# Minibinder mutations at an interface with RidA

The target was the bacterial enamine deaminase RidA.

Target sequence: MSIKNINPAELYDGAPSGMSHAKIDTGLGLVFVSGQVDWSPDYEIKNTGIEAQTEGASRNLLKVLEAANSSAENILQLRVYVRGEVAEHIEKLVPIIVRHLGISRPALTGIGVASLATPDTLIEIEAVAKVY

Starting minibinder sequence: MSDDLTPEERAIAAQVRAGIGRAEASLAELLRRNPAADDEGEPFPFTFPVRDPETGEEFPFTLEYPPISIRRFAERLRRAQ

Modelled complex:
């Protein structure tokens, strides 16, 4: 079985932080995507509002999936981490996420967390998907 | 941003809002039956289906309340009494 690291060139480099954007287990036919955030390649938050950050994190997720020879249609599970209380935010965020998924409707979990990588990072999206 | 939602997207949001209401009712009932649940350190997951209004496809959506959120919810219930 082969394990492959996925690190799209157009996203920030995770290696200094000891991470890859995703890993593929070819024996299982699955890709495990590290939590995606709305960061520029320079590790800076791109947008200040949680809705705009949801758009950006979703776009980054799709870029990682593409690099892993996967797609939104292959997503089995999404986990959405919201800084603060999930019930206060998630209602308006789910439609945004679903918009990026096309026809794909994976299992979706929303959870509130005390903090994310930086105080300005309000949402993080991780995924498990099939690979082609 | 929320003003940009399509009618279909607003329908999904409405289902999520209704699901939050059901999750809170379920959590309130849990705390009524077991008042110590806010101190046990166990998360509270609540899963409900969301239907895509265009295709009819349902997907499971889970709200997961970590222990701190359960404790905060219990505190809010006490203040409302």
């Amino acid at each position: 079985m082969s394990i492959k690291n996925i690190n799209p060139a157009e996203l920030y480099d995770g290696a200094p932080s000891g991470m890859s954007h995703a890993k593929i287990d070819t024996g299982l036919g699955l890709v495990f995507v590290s939590g995606q955030v709305d960061w520029s390649p320079d590790y800076e938050i791109k947008n200040t509002g949680i809705e705009a950050q949801t758009e950006g994190a979703s776009r980054n997720l799709l870029k990682v999936l593409e690099a892993a020879n996967s797609s939104a249609e292959n997503i089995l599970q999404l986990r959405v981490y919201v800084r603060g209380e999930v019930a206060e935010h998630i209602e308006k965020l789910v439609p945004i996420i679903v918009r990026h998924l096309g026809i794909s409707r994976p299992a979706l979990t929303g959870i509130g967390v005390a903090s994310l990588a930086t105080p300005d990072t309000l949402i993080e999206i991780e995924a498990v998907a099939k690979v082609y | 941003m929320s003003d940009d939602l399509t009618p279909e997207e607003r329908a999904i949001a409405a289902q999520v809002r209704a699901g939050i209401g059901r999750a809170e009712a379920s959590l309130a009932e849990l705390l009524r039956r077991n008042p110590a649940a806010d101190d046990e350190g166990e998360p509270f997951p609540f899963t409900f289906p969301v239907r895509d209004p265009e295709t009819g496809e349902e997907f499971p959506f889970t709200l997961e309340y970590p222990p701190i959120s359960i404790r905060r919810f219990a505190e809010r219930l006490r203040r409302a009494q």

All structures and binding outcomes here were predicted by computation, not measured.

## The second helix and second strand

The first mutant carried R72H in the binder's second helix, where the arginine had formed a salt bridge with target E85. Predicted binding was essentially unchanged, so the starting design remained the parent sequence, meaning the best so far and the basis for the next mutant. H72 hydrogen-bonded to E85, which suggested that another polar partner could stand in for the salt bridge.

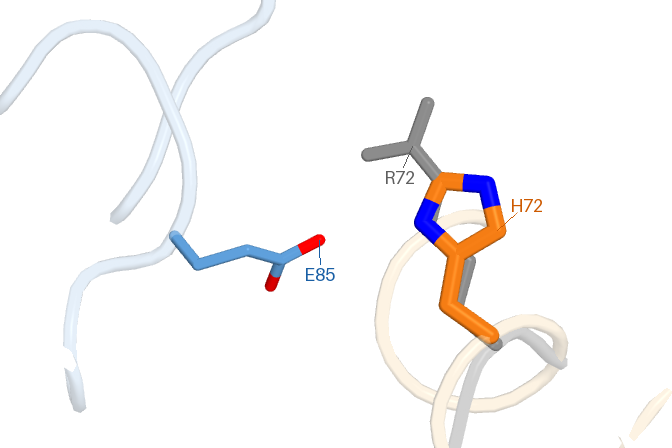
R72H beside target E85, with the old side chain in gray, the new one in orange and the target in blue. Throughout, dashed lines are the polar contacts of just the one model drawn; the text counts only contacts that most of the models share.

L63H changed a leucine in the binder's second strand that had rested against target V86. The mutation was predicted to impair binding. H63 touched both V86 and A87 of the target, and binder I12 and F59 picked up contacts elsewhere. Despite those additions, a polar ring was probably a poor match for this nonpolar patch.

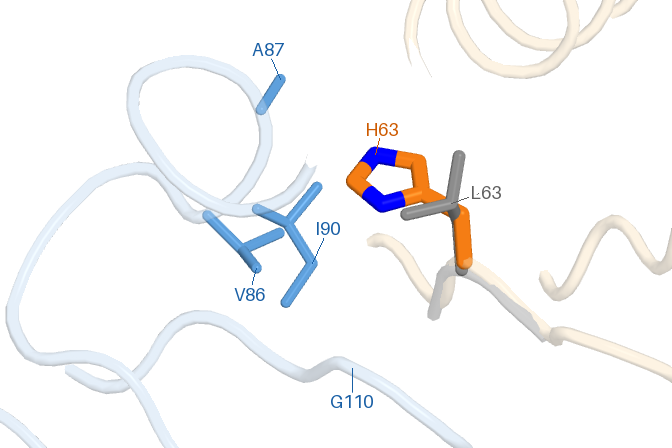
L63H with target V86, A87, I90 and G110.

Next door, E64D shortened a residue that had contacted target I111 and made a backbone hydrogen bond with target G110. The mutant came out about level with the parent sequence. D64 kept both interactions, as seemed reasonable for strand pairing, which uses main-chain atoms that either residue can supply.

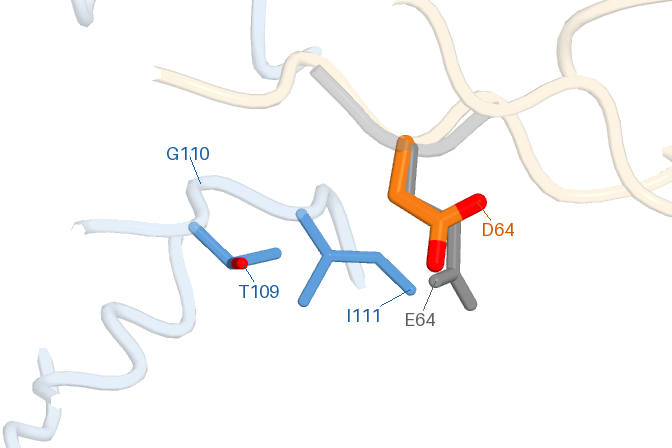
E64D alongside target T109, G110 and I111.

F59D put an acid in place of a ring that had lain against target R105 and L108. The result was a predicted loss. D59 still touched R105, without forming a salt bridge, but no longer reached L108, and binder E57 lost its own contact with R105. Nonpolar bulk apparently mattered more here than a charge opposite to the arginine's.

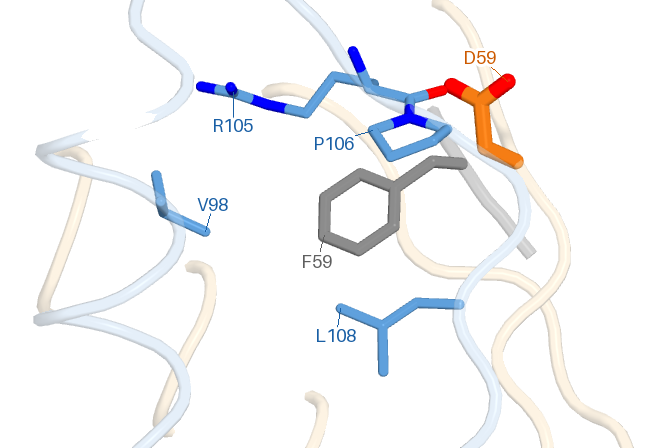
F59D among target V98, R105, P106 and L108.

Further along the strand, F61L replaced a phenylalanine that had contacted target I90, V94 and L108. This mutant came out ahead in the prediction and became the parent sequence. L61 kept V94 and L108, while binder I20 and L63 took up contact with I90, the latter giving up target V86. Binder F59 also reached V94. The smaller side chain may have let its neighbours settle more closely onto the hydrophobic surface.

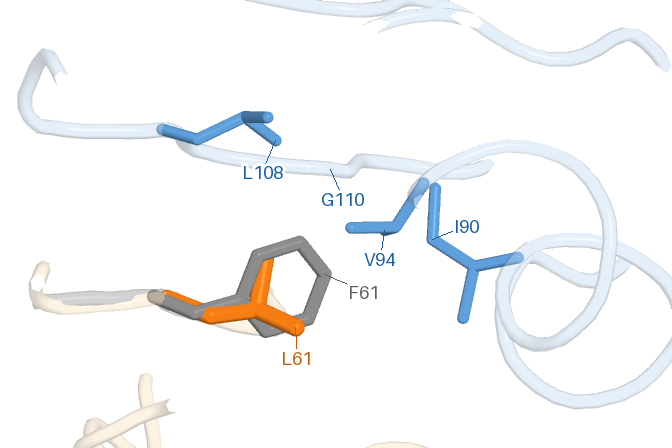
F61L with target I90, V94, L108 and G110.

## The first helix and the loop after the second strand

E24M altered a glutamate in the binder's first helix that had only grazed target A87. It was predicted to impair binding severely. No reliable bound arrangement emerged, and the glutamate's marginal contact did not explain so large an effect.

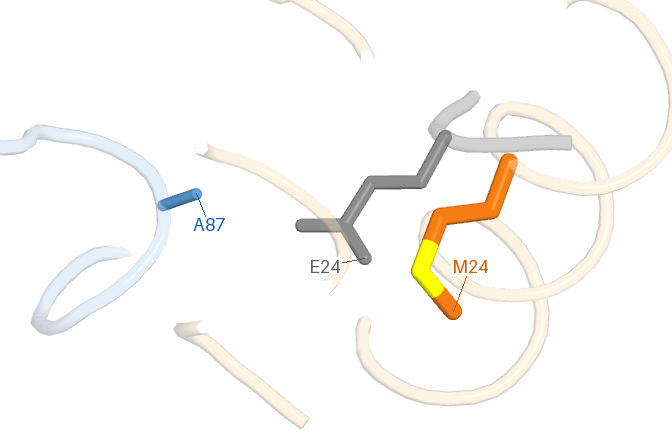
The site of E24M near target A87.

In the loop after the second strand, P66N replaced a proline in faint contact with target I111 and G112. The prediction hardly moved, and the mutation was not kept. N66 hydrogen-bonded to the backbone of G112 and binder Y65 met target A87, while binder A13 lost touch with target E91. These small changes may have offset one another.

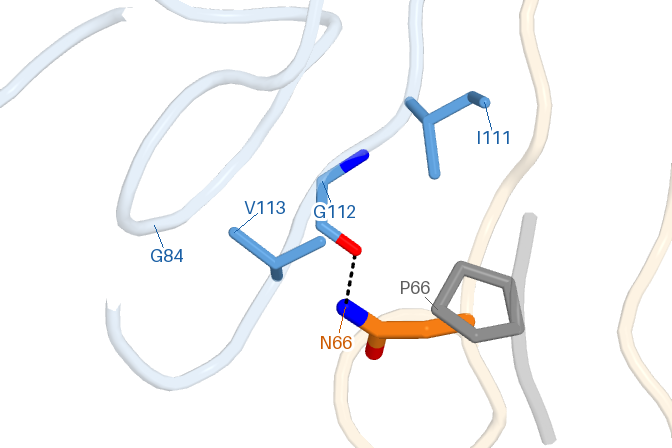
P66N near target G84, I111, G112 and V113.

V16W enlarged a first-helix residue that had nestled against target I90, E91 and V94. The mutant was a far poorer predicted binder and could not be placed on the target with confidence. Most likely, a space suited to valine had no room for tryptophan's double ring.

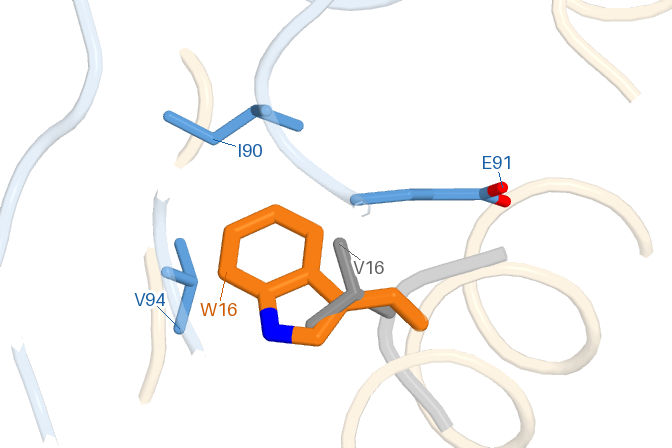
The site of V16W with target I90, E91 and V94.

One helical turn along, I20F replaced an isoleucine that had touched target A87 and I90. A large predicted loss followed. F20 kept A87 but lost I90, and binder E64 came away from target I111. The flat, rigid ring probably could not fit where the branched chain had, and may have disturbed the strand as well.

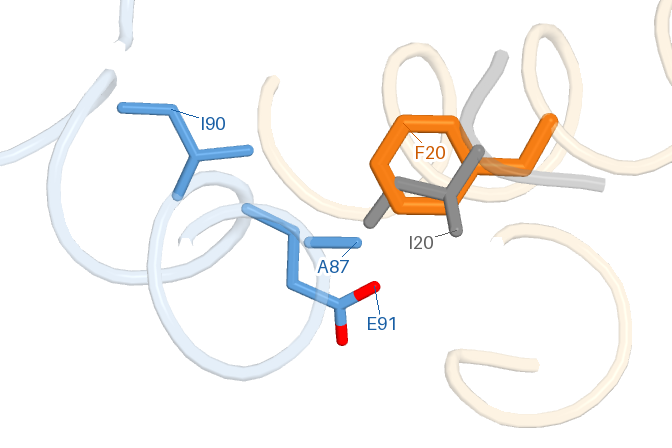
I20F facing target A87, I90 and E91.

## Around target R105 and E85

F59Y added a hydroxyl to the binder ring that, in the F61L parent sequence, contacted target V94, V98 and R105. This mutant came out far behind in the prediction. There was no trustworthy complex to inspect, but the hydroxyl might have clashed, or been buried near the valines without a hydrogen-bond partner.

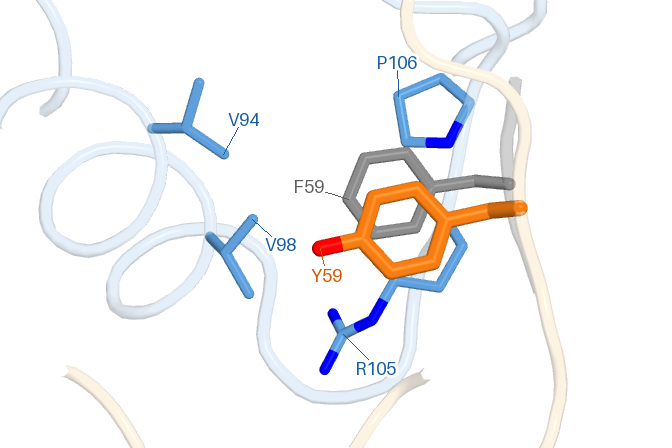
The site of F59Y among target V94, V98, R105 and P106.

R72T placed a threonine where the binder's arginine had paired with target E85. The mutant was expected to be a much weaker binder. T72 made no lasting target contact, binder S69 lost its hydrogen bond to E85, and binder I20 left target I90. Binder R76 bridged to E85 instead and binder A80 met target A87, evidently without making up the difference. Unlike the histidine tolerated earlier, threonine was probably too short to reach E85, allowing the helix to shift.

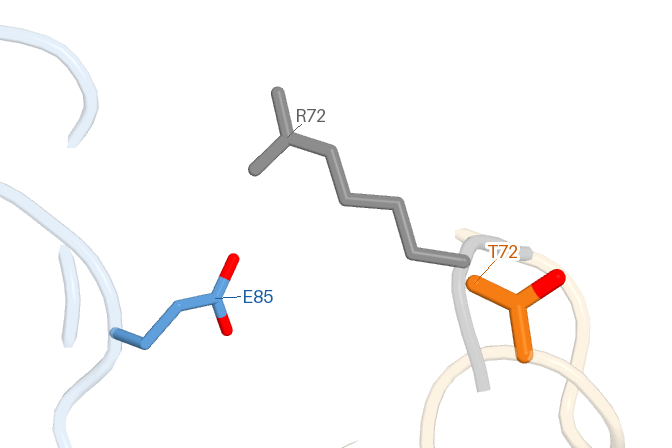
R72T opposite target E85.

## The N-terminal segment and the edges of the interface

L5I swapped a leucine in the binder's N-terminal loop, which had leaned on target P95, for its isomer. Neither a clear gain nor a clear loss was predicted, and the parent sequence stayed as it was. I5 had no consistent contact with the target, suggesting that the leucine had contributed little.

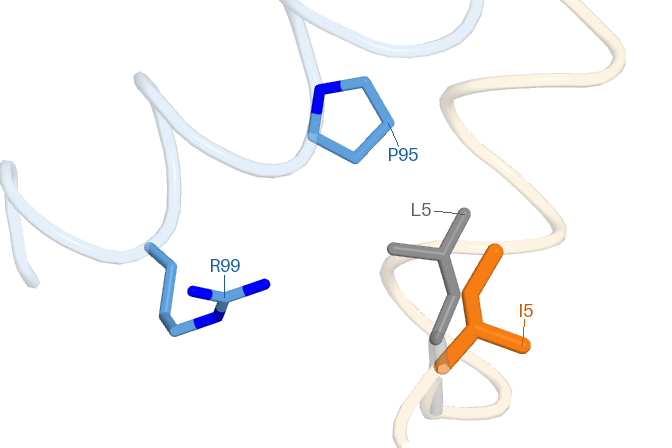
L5I near target P95 and R99.

The next mutant combined F59M and I68W. Binder F59 had touched target V94, V98 and R105, whereas I68, in the second helix, had no stable target contact. Together they were predicted to improve binding, and both joined F61L in the parent sequence. M59 contacted target V98, R105, P106 and L108, and W68 spread over target G84, E85 and G112, although binder L61 lost target V94. Flexible methionine plausibly followed the surface well, while tryptophan could cover backbone left exposed by the glycines. Neither mutation was tried alone, so the credit could not be divided.

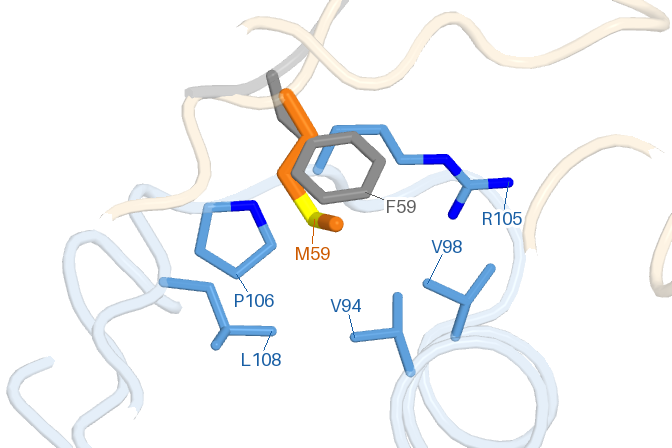
F59M with target V94, V98, R105, P106 and L108.

E9R and M59R were also made together. Binder E9 had touched target P95 and formed a salt bridge with target R99, and M59 had lain across target V98, R105, P106 and L108. The pair produced a large predicted loss. R9 found a salt bridge with target E55 but sat close to the like charge of R99, and R59 retained only R105. Charge repulsion and lost hydrophobic packing were both plausible causes, and this mutant could not separate them.

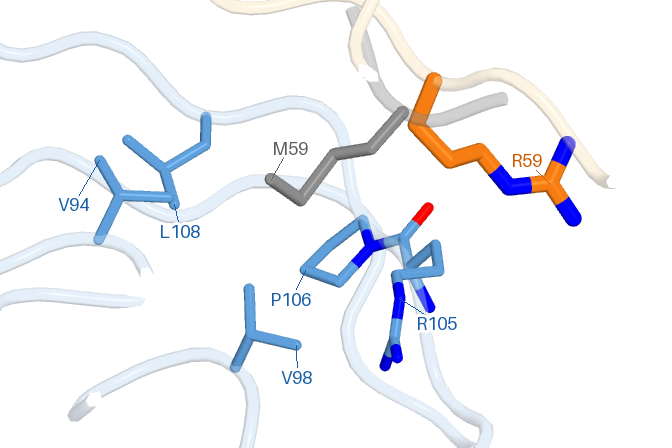
M59R with target V94, V98, R105, P106 and L108.

A13M lengthened a first-helix residue that had just brushed target E91 and P95. Predicted binding stayed about the same, so the alanine was retained. M13 lay against target E91, K92 and P95, but the added contact may have only repaid the cost of ordering a flexible chain on a largely charged surface.

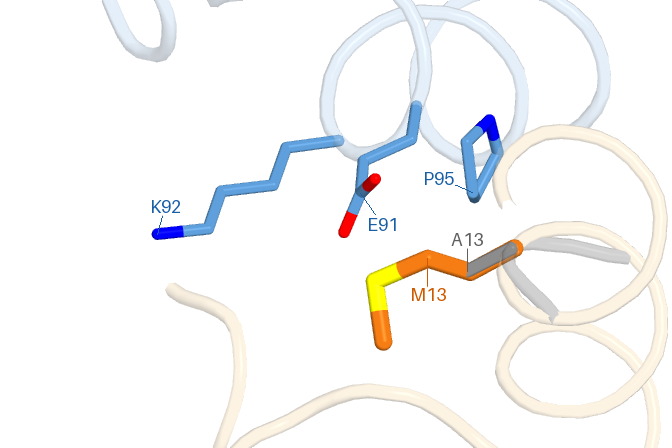
A13M beside target E91, K92 and P95.

L5F changed the binder's N-terminal loop leucine, which by now only skimmed target P95 and R99. The mutant was a better predicted binder and became the parent sequence. F5 rested on target K92, P95 and I96, while binder E64 lost its contact with target I111. The longer, broader side chain seemed to reach a patch of the target helix that neither leucine nor isoleucine had covered.

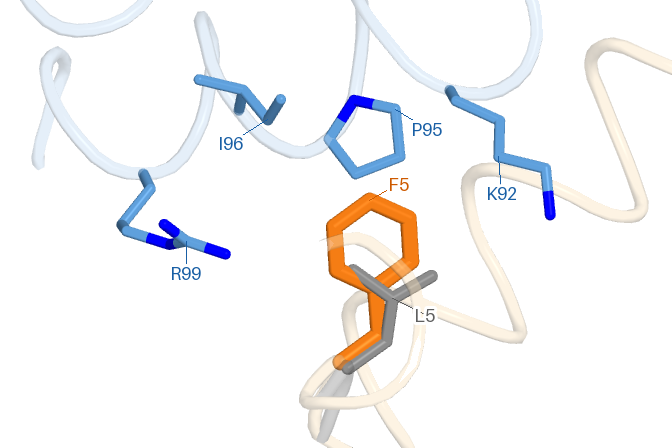
L5F with target K92, P95, I96 and R99.

## The binder strands facing target R105 and L108

D52I was paired with L61Y. In the binder's first strand, D52 had formed a salt bridge with target R105, and in the second, L61 had contacted target L108. The combination came out far behind in the prediction. I52 touched R105 but could not pair with its charge, and Y61 contacted target V94 and L108. The binder's N-terminal contacts also shifted toward target R99, with some lost at target K92 and P95. The missing salt bridge, a bulky polar ring in a hydrophobic site, or both could have been responsible.

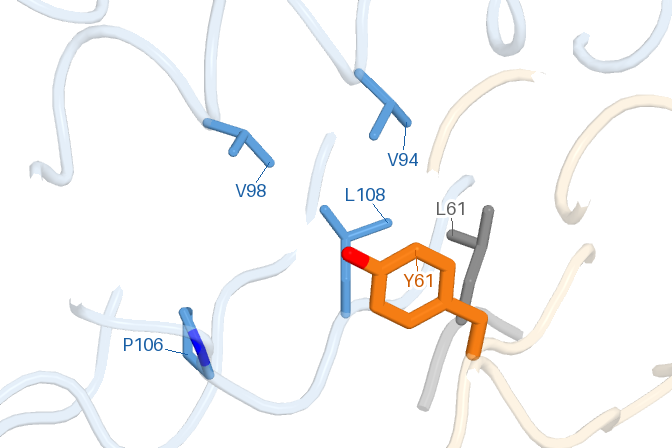
L61Y among target V94, V98, P106 and L108.

## The whole interface

The best design overall carried L5F, F59M, F61L and I68W, and was expected to be a much stronger binder than the starting sequence.

Final sequence: MSDDFTPEERAIAAQVRAGIGRAEASLAELLRRNPAADDEGEPFPFTFPVRDPETGEEMPLTLEYPPWSIRRFAERLRRAQ

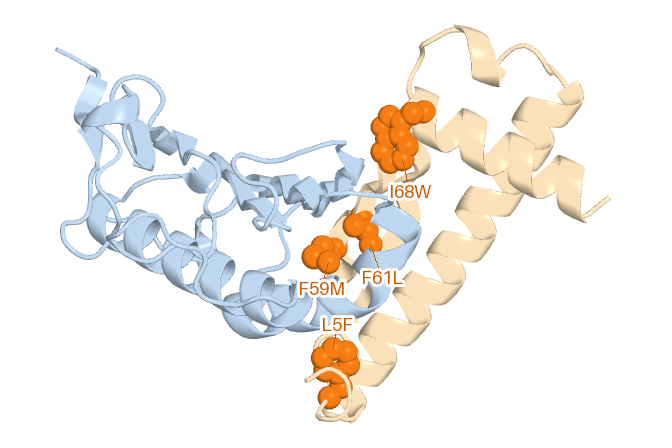
The final complex, with the target in pale blue, the binder in pale orange and the side chains changed by L5F, F59M, F61L and I68W as orange spheres.

The predictions favored a binder that paired its second strand, through the backbone of P60, T62 and E64, with target L108 and G110. Beside that pairing, modest aliphatic side chains at binder V16, I20, L61 and L63 covered the hydrophobic surface formed by target A87, I90, V94 and L108. Large rings at 16 and 20 and histidine at 63 were disfavored, and leucine was preferred to phenylalanine at 61. Binder position 59 suited a nonpolar residue, phenylalanine or methionine, whereas every mutant with aspartate, tyrosine or arginine there fell behind.

Aromatic bulk was better accommodated at the edges, with binder F5 on the target helix around P95 and binder W68, judged only together with M59, over target G84 and G112. The favored design also kept salt bridges from binder E9 to target R99, binder R17 to target E91, binder D52 to target R105 and binder R72 to target E85. Of these binder positions, only 72 was varied alone, and it appeared to need a polar side chain long enough to reach its partner. Binder E24 was best left in place, for reasons the contacts did not reveal. Overall, the predictions favored an uncrowded nonpolar core, complementary charges around it, and large rings reserved for open surface at the rim.